The target was a ribbon-helix-helix CopG family protein from Sphingomonadaceae: MNKPIIQRSVRFEADQIARLDAIAADQKRSFADLLRLVIVEYLEGHRAQSDSQLRLARVTEYAQAALDTIILEQHPEHREKIVAETARRMERYHAAR

The starting design was a 63-residue minibinder: NDAGGTRAQRLRRFLIGLYRLVAAQLAVAKRERRDNPGNSDFFSYLIFRFEDILWEIRFLLGL

The predicted pose of the binder on its target:
């Protein structure tokens, strides 16, 4: 089965083209072949990335909610220490950025 | 008491299972960050969140 092929014109910044040309030469491919590979990888990764992001975020929410419930109901004596340690880790995370 | 001991055992099993789940997702998040540099900041935040959650679980387990 033949798929339709559609042409569109796109302008790039000169440094982008120079970098892509160098990569294409290094990989021994045409510019067009390189661009098609990049587009395929982006489209496949974009969909998988969105689903992966949502799943990972939901696991963090589930785990945190479960831990918060356990702490409040079973170990309230540890809450202050956990909150303090989490604040310290948050400070380190932002400082390292 | 006996009910308390049984509840404590179930809680410990749950925390161990949650630890394994989160550790697996941490590994996935690290792979996703490597493979998706355009979203590196988002995955770095998730990795931070997962590592903090793992610390909380270890703390509650006494490790």

The site was a largely helical stretch of the target running from Gln49 to Arg97. It offered a hydrophobic strip (Leu56, Val59, Tyr62, Ala63, Ala66, Leu67 and Ile70) and a more mixed surface (His78, Ile82, Thr86, Arg89, Met90 and Tyr93). The binder's first helix lay along the strip, and its second helix touched both regions. All structures were models, and computation, not measurement, decided whether a swap strengthened binding, weakened it or left it alone. Each trial altered the binder and was compared with the best design so far.

Trial 1 made p.Tyr45Val in the second helix, where the tyrosine rested against target Tyr93 and shared a backbone hydrogen bond with it. Predicted affinity fell sharply, and no reliable bound arrangement emerged. The short, branched valine probably could not replace the ring's packing, and it is also less suited to a helix.

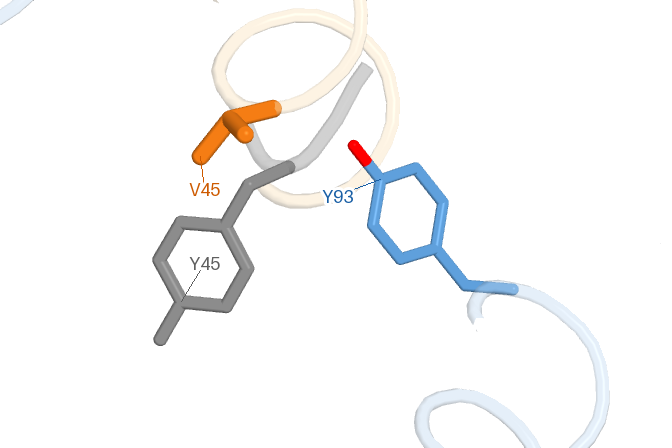
The swap p.Tyr45Val beside target Tyr93, with the old side chain in gray, the new one in orange and the target in blue. These views use one predicted model apiece and draw its polar contacts as dashes; the text goes by what most predictions agree on, which may be fewer bonds.

Trial 2 combined p.Ala29Phe, at a first-helix position that only grazed target Leu56, with p.Asn36Leu, at a loop position touching target Gln49. The pair was predicted to be very damaging, and the binder could not be placed with confidence. Crowding by the new ring or loss of a polar loop residue may have been responsible.

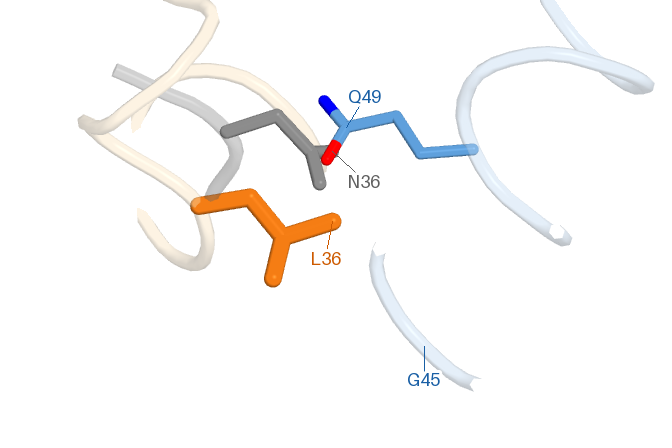
The swap p.Asn36Leu with target Gly45 and Gln49.

In trial 3, p.Val28Ile changed a contact with target Leu56, and p.Trp55Phe changed a ring spanning target Ile82, Glu85 and Arg89. Predicted affinity was far lower. The modelled complex was too uncertain to show whether the larger isoleucine or the smaller ring was at fault.

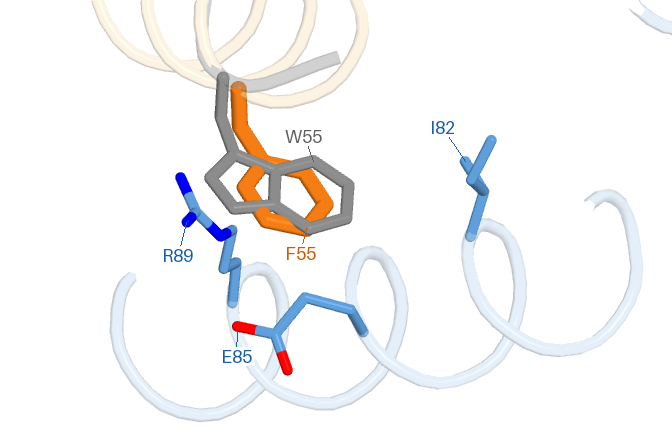
The swap p.Trp55Phe facing target Ile82, Glu85 and Arg89.

Trial 4 repeated p.Val28Ile alongside p.Phe50Leu and p.Phe59Val. Binder Phe50 had covered target Leu56, Val59 and Thr60, and binder Phe59 had met target His78, Lys81 and Ile82. The set was predicted to be harmful. The isoleucine still reached target Leu56, but the leucine kept only target Thr60 and the valine only target His78, so thinner packing was a likely cause. This loss was milder than that of trial 3, hinting that the tryptophan swap had mattered there.

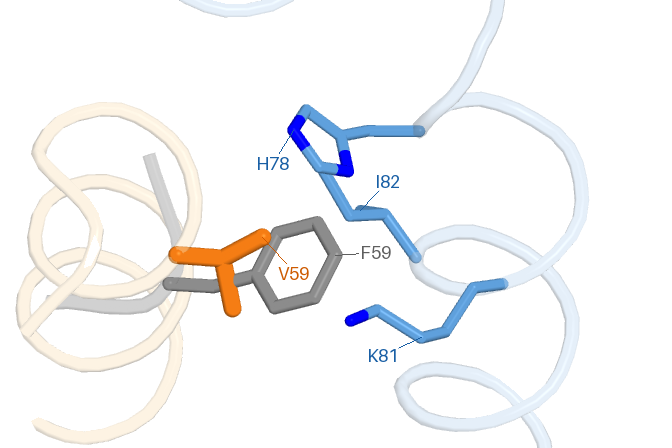
The swap p.Phe59Val with target His78, Lys81 and Ile82.

Trial 5 paired p.Tyr45Arg, opposite target Tyr93, with p.Arg49Lys, where the arginine leaned on target Thr60. Predicted affinity dropped steeply, leaving no dependable model of the complex. As in trial 1, removing the tyrosine ring was a plausible cause, although the lysine could have contributed.

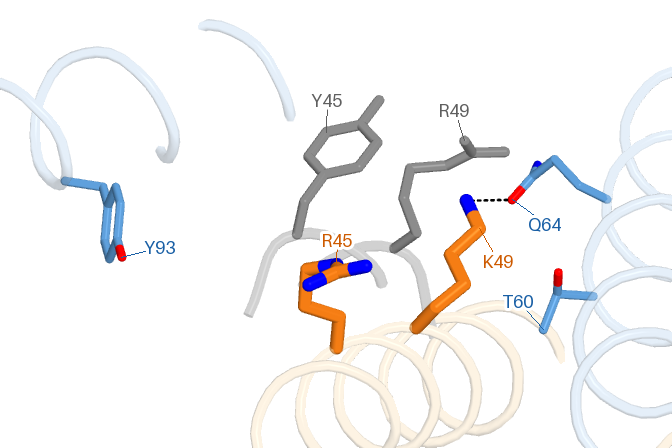
The swaps p.Arg49Lys and p.Tyr45Arg with target Thr60, Gln64 and Tyr93.

Trial 6 tested p.Leu18Val alone, at a first-helix leucine nestled among target Tyr62, Ala63 and Leu67. The swap was predicted to be severely damaging, and the binder's placement became uncertain. Both side chains are hydrophobic, so leucine's longer reach or its greater preference for helices probably made the difference.

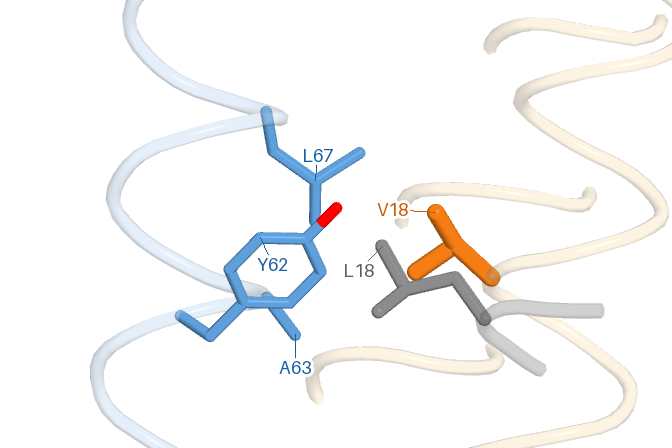
The swap p.Leu18Val among target Tyr62, Ala63 and Leu67.

Trial 7 introduced p.Phe14Leu, where the ring lay on target Ala66 and Ile70, and p.Phe59Gln, opposite target His78, Lys81 and Ile82. Predicted affinity was much lower, with no convincing complex. Losing aromatic packing on both helices may have been too costly, though neither swap was isolated.

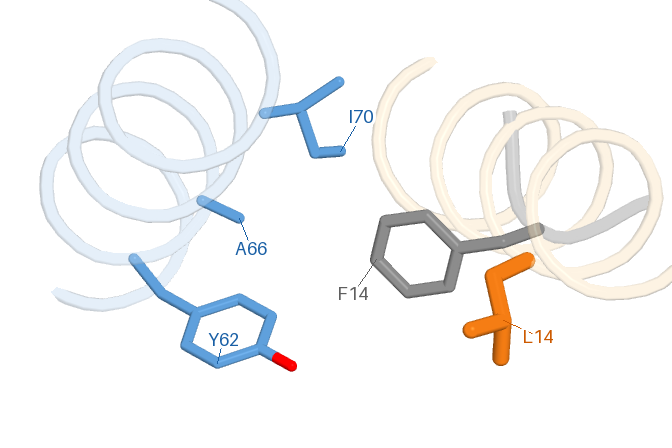
The swap p.Phe14Leu near target Tyr62, Ala66 and Ile70.

Trial 8, still on the starting design, made p.Gln25Asn and p.Phe43Tyr. The glutamine had hydrogen-bonded to target Arg55 and touched target Leu56 and Val59, while the phenylalanine lay against target Gln53 and Leu56. Predicted affinity rose, and both swaps were kept. Each new residue retained the old packing, but the asparagine lost the bond to target Arg55 and the tyrosine gained one to target Gln53. The added hydroxyl may have suited this polar end of the site, or the shorter asparagine may have let the first helix settle closer.

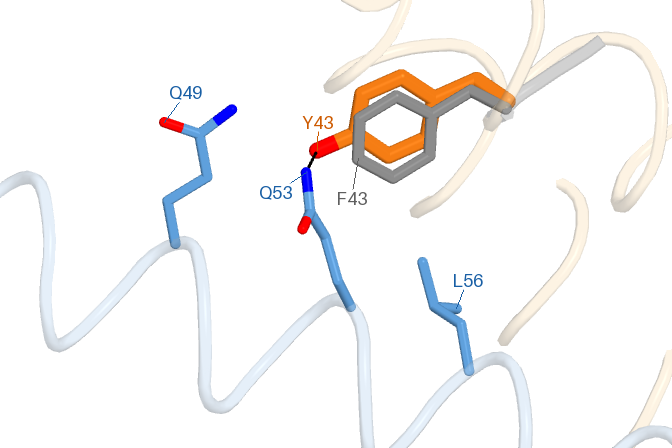
The swap p.Phe43Tyr with target Gln49, Gln53 and Leu56.

Trial 9 combined p.Asn25Leu, over target Leu56 and Val59, with p.Glu32Gln, at a hydrogen bond to target Ser52, and p.Glu56Asp. Binder Glu56 had bonded to target Gln64 and touched target Leu67 and Ile82, close to the like charge of target Asp68. Together they were predicted to be very harmful, and no trustworthy contacts remained to explain why. Aspartate kept the negative charge while giving up reach, which was one possible cause.

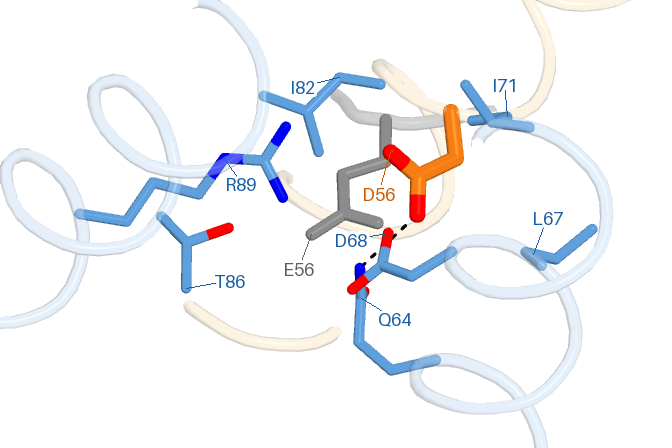
The swap p.Glu56Asp amid target residues including Gln64, Leu67, Asp68 and Ile82.

Trial 10 changed the same glutamate with p.Glu56His and added p.Leu60Glu, where the leucine touched target Ile71 and His75. Predicted affinity fell a long way. The histidine kept the packing but lost the bond to target Gln64, while the new glutamate kept the leucine's partners and bonded to target His75. The lost bond, or a charge placed against hydrophobic target Ile71, may have outweighed that gain.

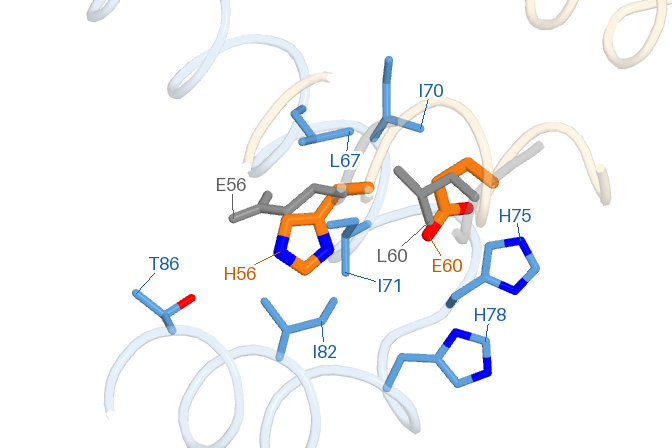
The swaps p.Glu56His and p.Leu60Glu near target Leu67, Ile71, His75 and Ile82.

In trial 11, p.Leu21Trp enlarged a residue lying on target Val59 and Tyr62, and p.Glu51Asp shortened one that scarcely reached target Arg89. The pair was predicted to be advantageous and was carried forward. The tryptophan had the same partners as the leucine, and the aspartate made no lasting contact. Broader coverage of the hydrophobic strip by the indole ring seemed the likelier explanation, but the swaps were not separated.

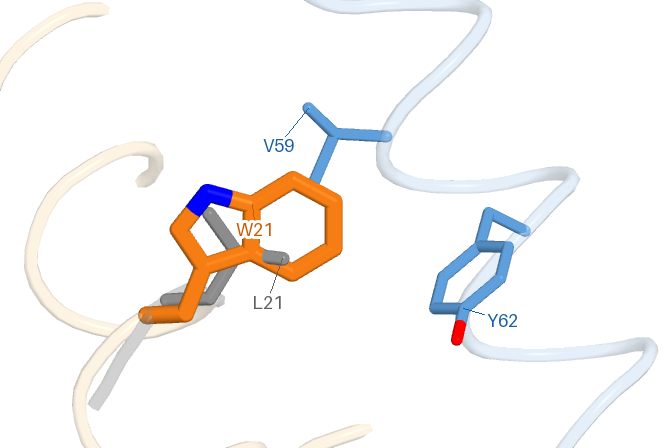
The swap p.Leu21Trp against target Val59 and Tyr62.

Trial 12 made p.Phe48Tyr at a second-helix ring that met target Arg89, Met90 and Tyr93. The swap was predicted to be harmless but brought no clear gain, and it was not kept. Tyrosine touched the same residues, suggesting that the ring did the work and the hydroxyl added little.

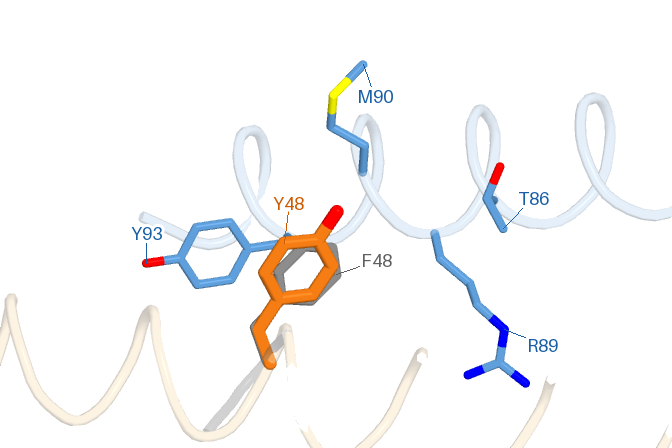
The swap p.Phe48Tyr with target Thr86, Arg89, Met90 and Tyr93.

Trial 13 replaced that ring through p.Phe48Leu and added p.Leu11Phe, where the leucine touched target Ile70 and Gln74. Predicted affinity was far lower. Binder Phe11 kept both partners, but binder Leu48 lost target Arg89 and Met90, and binder Tyr45 no longer lay against target Tyr93. The contacts pointed to the missing ring, without excluding a cost from bulk at binder position 11.

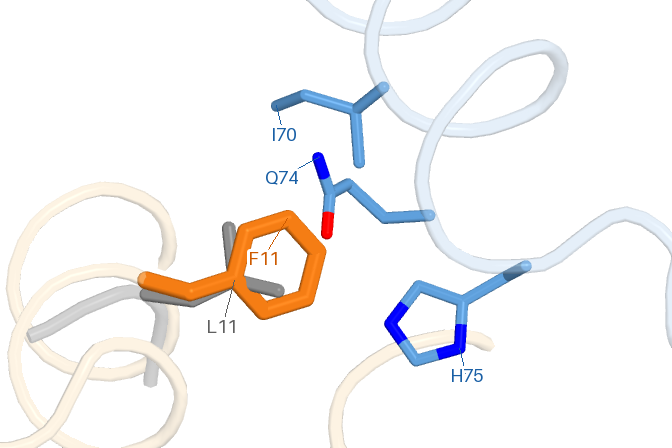
The swap p.Leu11Phe beside target Ile70, Gln74 and His75.

Trial 14 joined p.Phe42Trp, opposite target Gln53, with p.Phe50Leu, over target Leu56, Val59 and Thr60. Predicted affinity was about unchanged, and neither swap was retained. The tryptophan stayed on target Gln53, and the leucine again reached only target Thr60. Either the larger ring compensated, or the loss in trial 4 owed more to the other swaps made there.

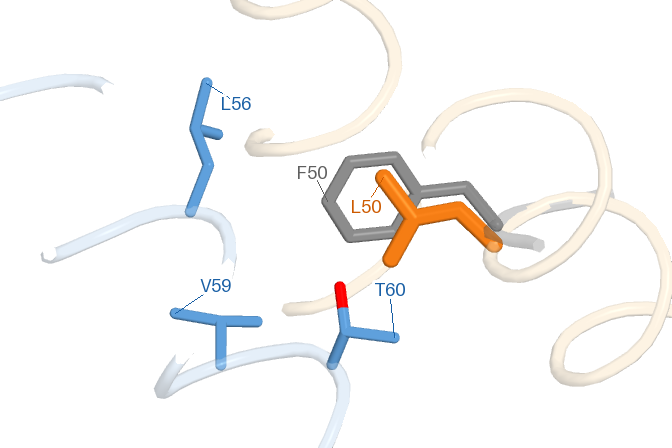
The swap p.Phe50Leu over target Leu56, Val59 and Thr60.

Trial 15 tried p.Trp21Phe, facing target Val59 and Tyr62, with p.Leu46Ile, facing target Leu56 and Ala57. The combination was predicted to be tolerated, and the best design so far stayed as it was. The phenylalanine lost target Tyr62 while the isoleucine added target Thr60, so small changes in packing may have cancelled out.

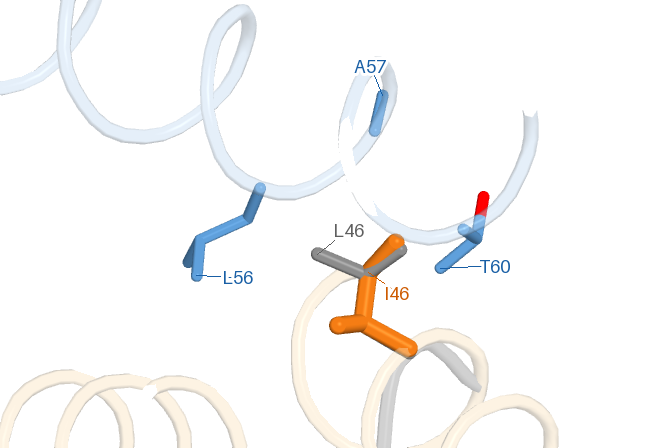
The swap p.Leu46Ile with target Leu56, Ala57 and Thr60.

Trial 16 made only p.Glu56Gln, at the glutamate that bonded to target Gln64 near target Asp68. Predicted affinity was higher, and the swap was adopted. Glutamine preserved that bond and the packing against target Leu67 and Ile82, although hydrogen bonds to target Ser52 and Gln53 disappeared elsewhere. It probably relieved charge repulsion while keeping the same length and bonding, a combination that neither aspartate nor histidine had offered.

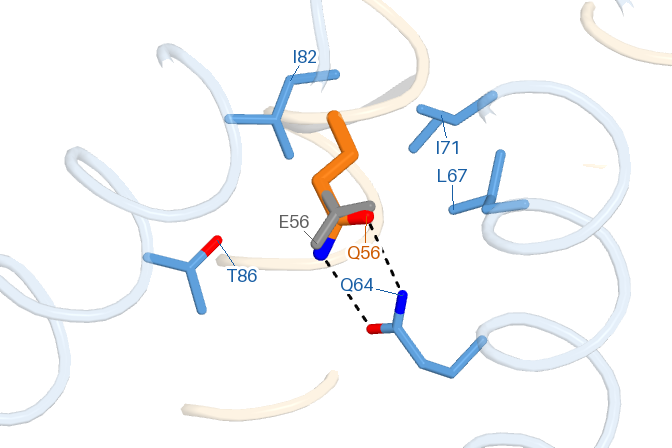
The swap p.Glu56Gln near target Gln64, Leu67 and Ile82.

Trial 17 brought together p.Leu11Thr, by target Ile70 and Gln74; p.Leu46Met, by target Leu56 and Ala57; and p.Phe59Tyr, by target His78, Lys81 and Ile82. The set was predicted to be helpful, and all three were kept. Every position retained its partners, with new hydrogen bonds from the threonine to target Gln74 and from the tyrosine to target His78. Binder Arg7, Leu15 and Leu63 also gained contacts. Adding polar bonds without sacrificing packing plausibly helped, though no single swap could be credited.

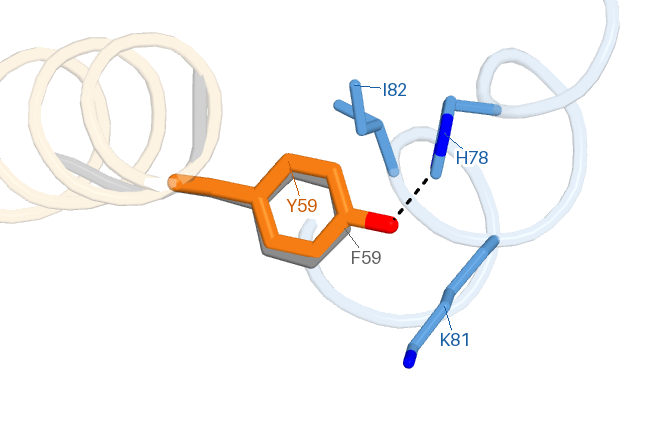
The swap p.Phe59Tyr facing target His78, Lys81 and Ile82.

Trial 18 made p.Phe50Val, at the ring covering target Leu56, Val59 and Thr60, and p.Gln56Tyr, at the glutamine bonded to target Gln64. Predicted affinity fell heavily, and the pair was discarded. The valine only brushed target Thr60. The tyrosine reached target Ile71 and bonded to target Asp68 in place of Gln64, while binder Asp52 lost its hold on target Thr86. A gap over the strip and displacement by the bulky tyrosine were both possible causes.

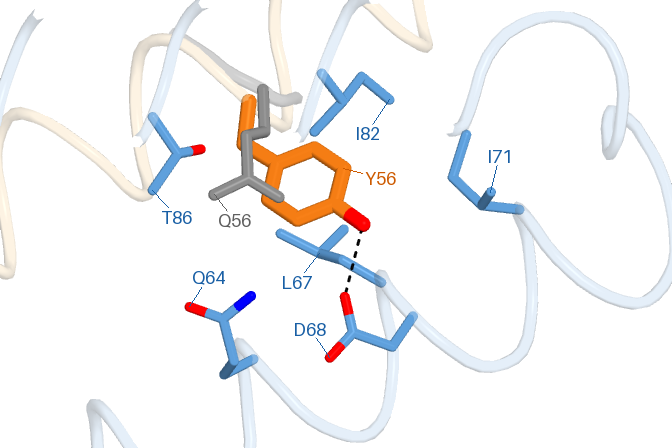
The swap p.Gln56Tyr among target Gln64, Leu67, Asp68, Ile71, Ile82 and Thr86.

The best design overall came from trial 17: NDAGGTRAQRTRRFLIGLYRWVAANLAVAKRERRDNPGNSDFYSYMIFRFDDILWQIRYLLGL

It carried p.Leu11Thr, p.Leu21Trp, p.Gln25Asn, p.Phe43Tyr, p.Leu46Met, p.Glu51Asp, p.Glu56Gln and p.Phe59Tyr. Its predicted affinity was far higher than that of the starting design, and its interface was modelled with confidence.

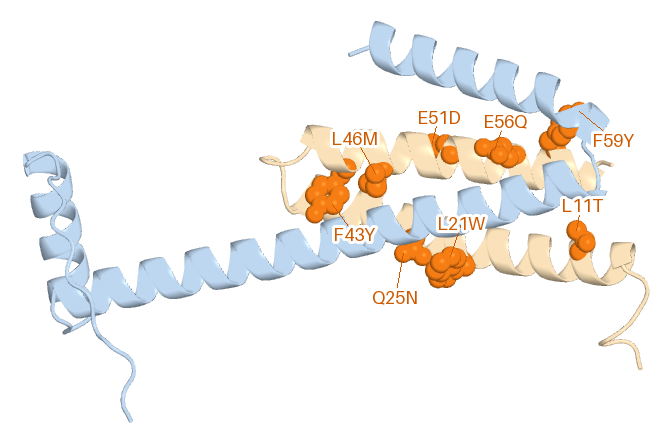
The whole final complex, with the target in pale blue, the binder in pale orange and the side chains that differ from the start as orange spheres.

The predictions favored a binder that covered the target's hydrophobic strip with substantial nonpolar side chains, most clearly leucine at binder position 18, supported by rings at 14 and 21, methionine or a similar residue at 46, and phenylalanine or possibly leucine at 50. On the mixed surface they favored aromatic residues at binder positions 45, 48, 55 and 59, although only at 45 was ring removal tested alone. Binder position 56 was best served by neutral glutamine, which could bond to target Gln64 without repelling target Asp68. Hydroxyl groups at binder positions 11, 43 and 59 accompanied predicted gains where they met polar target residues. The predictions disfavored valine at binder positions 18 and 45 and, less certainly because other swaps came with them, valine at 50 or 59, a short acid or a ring at 56, and a negative charge at 60.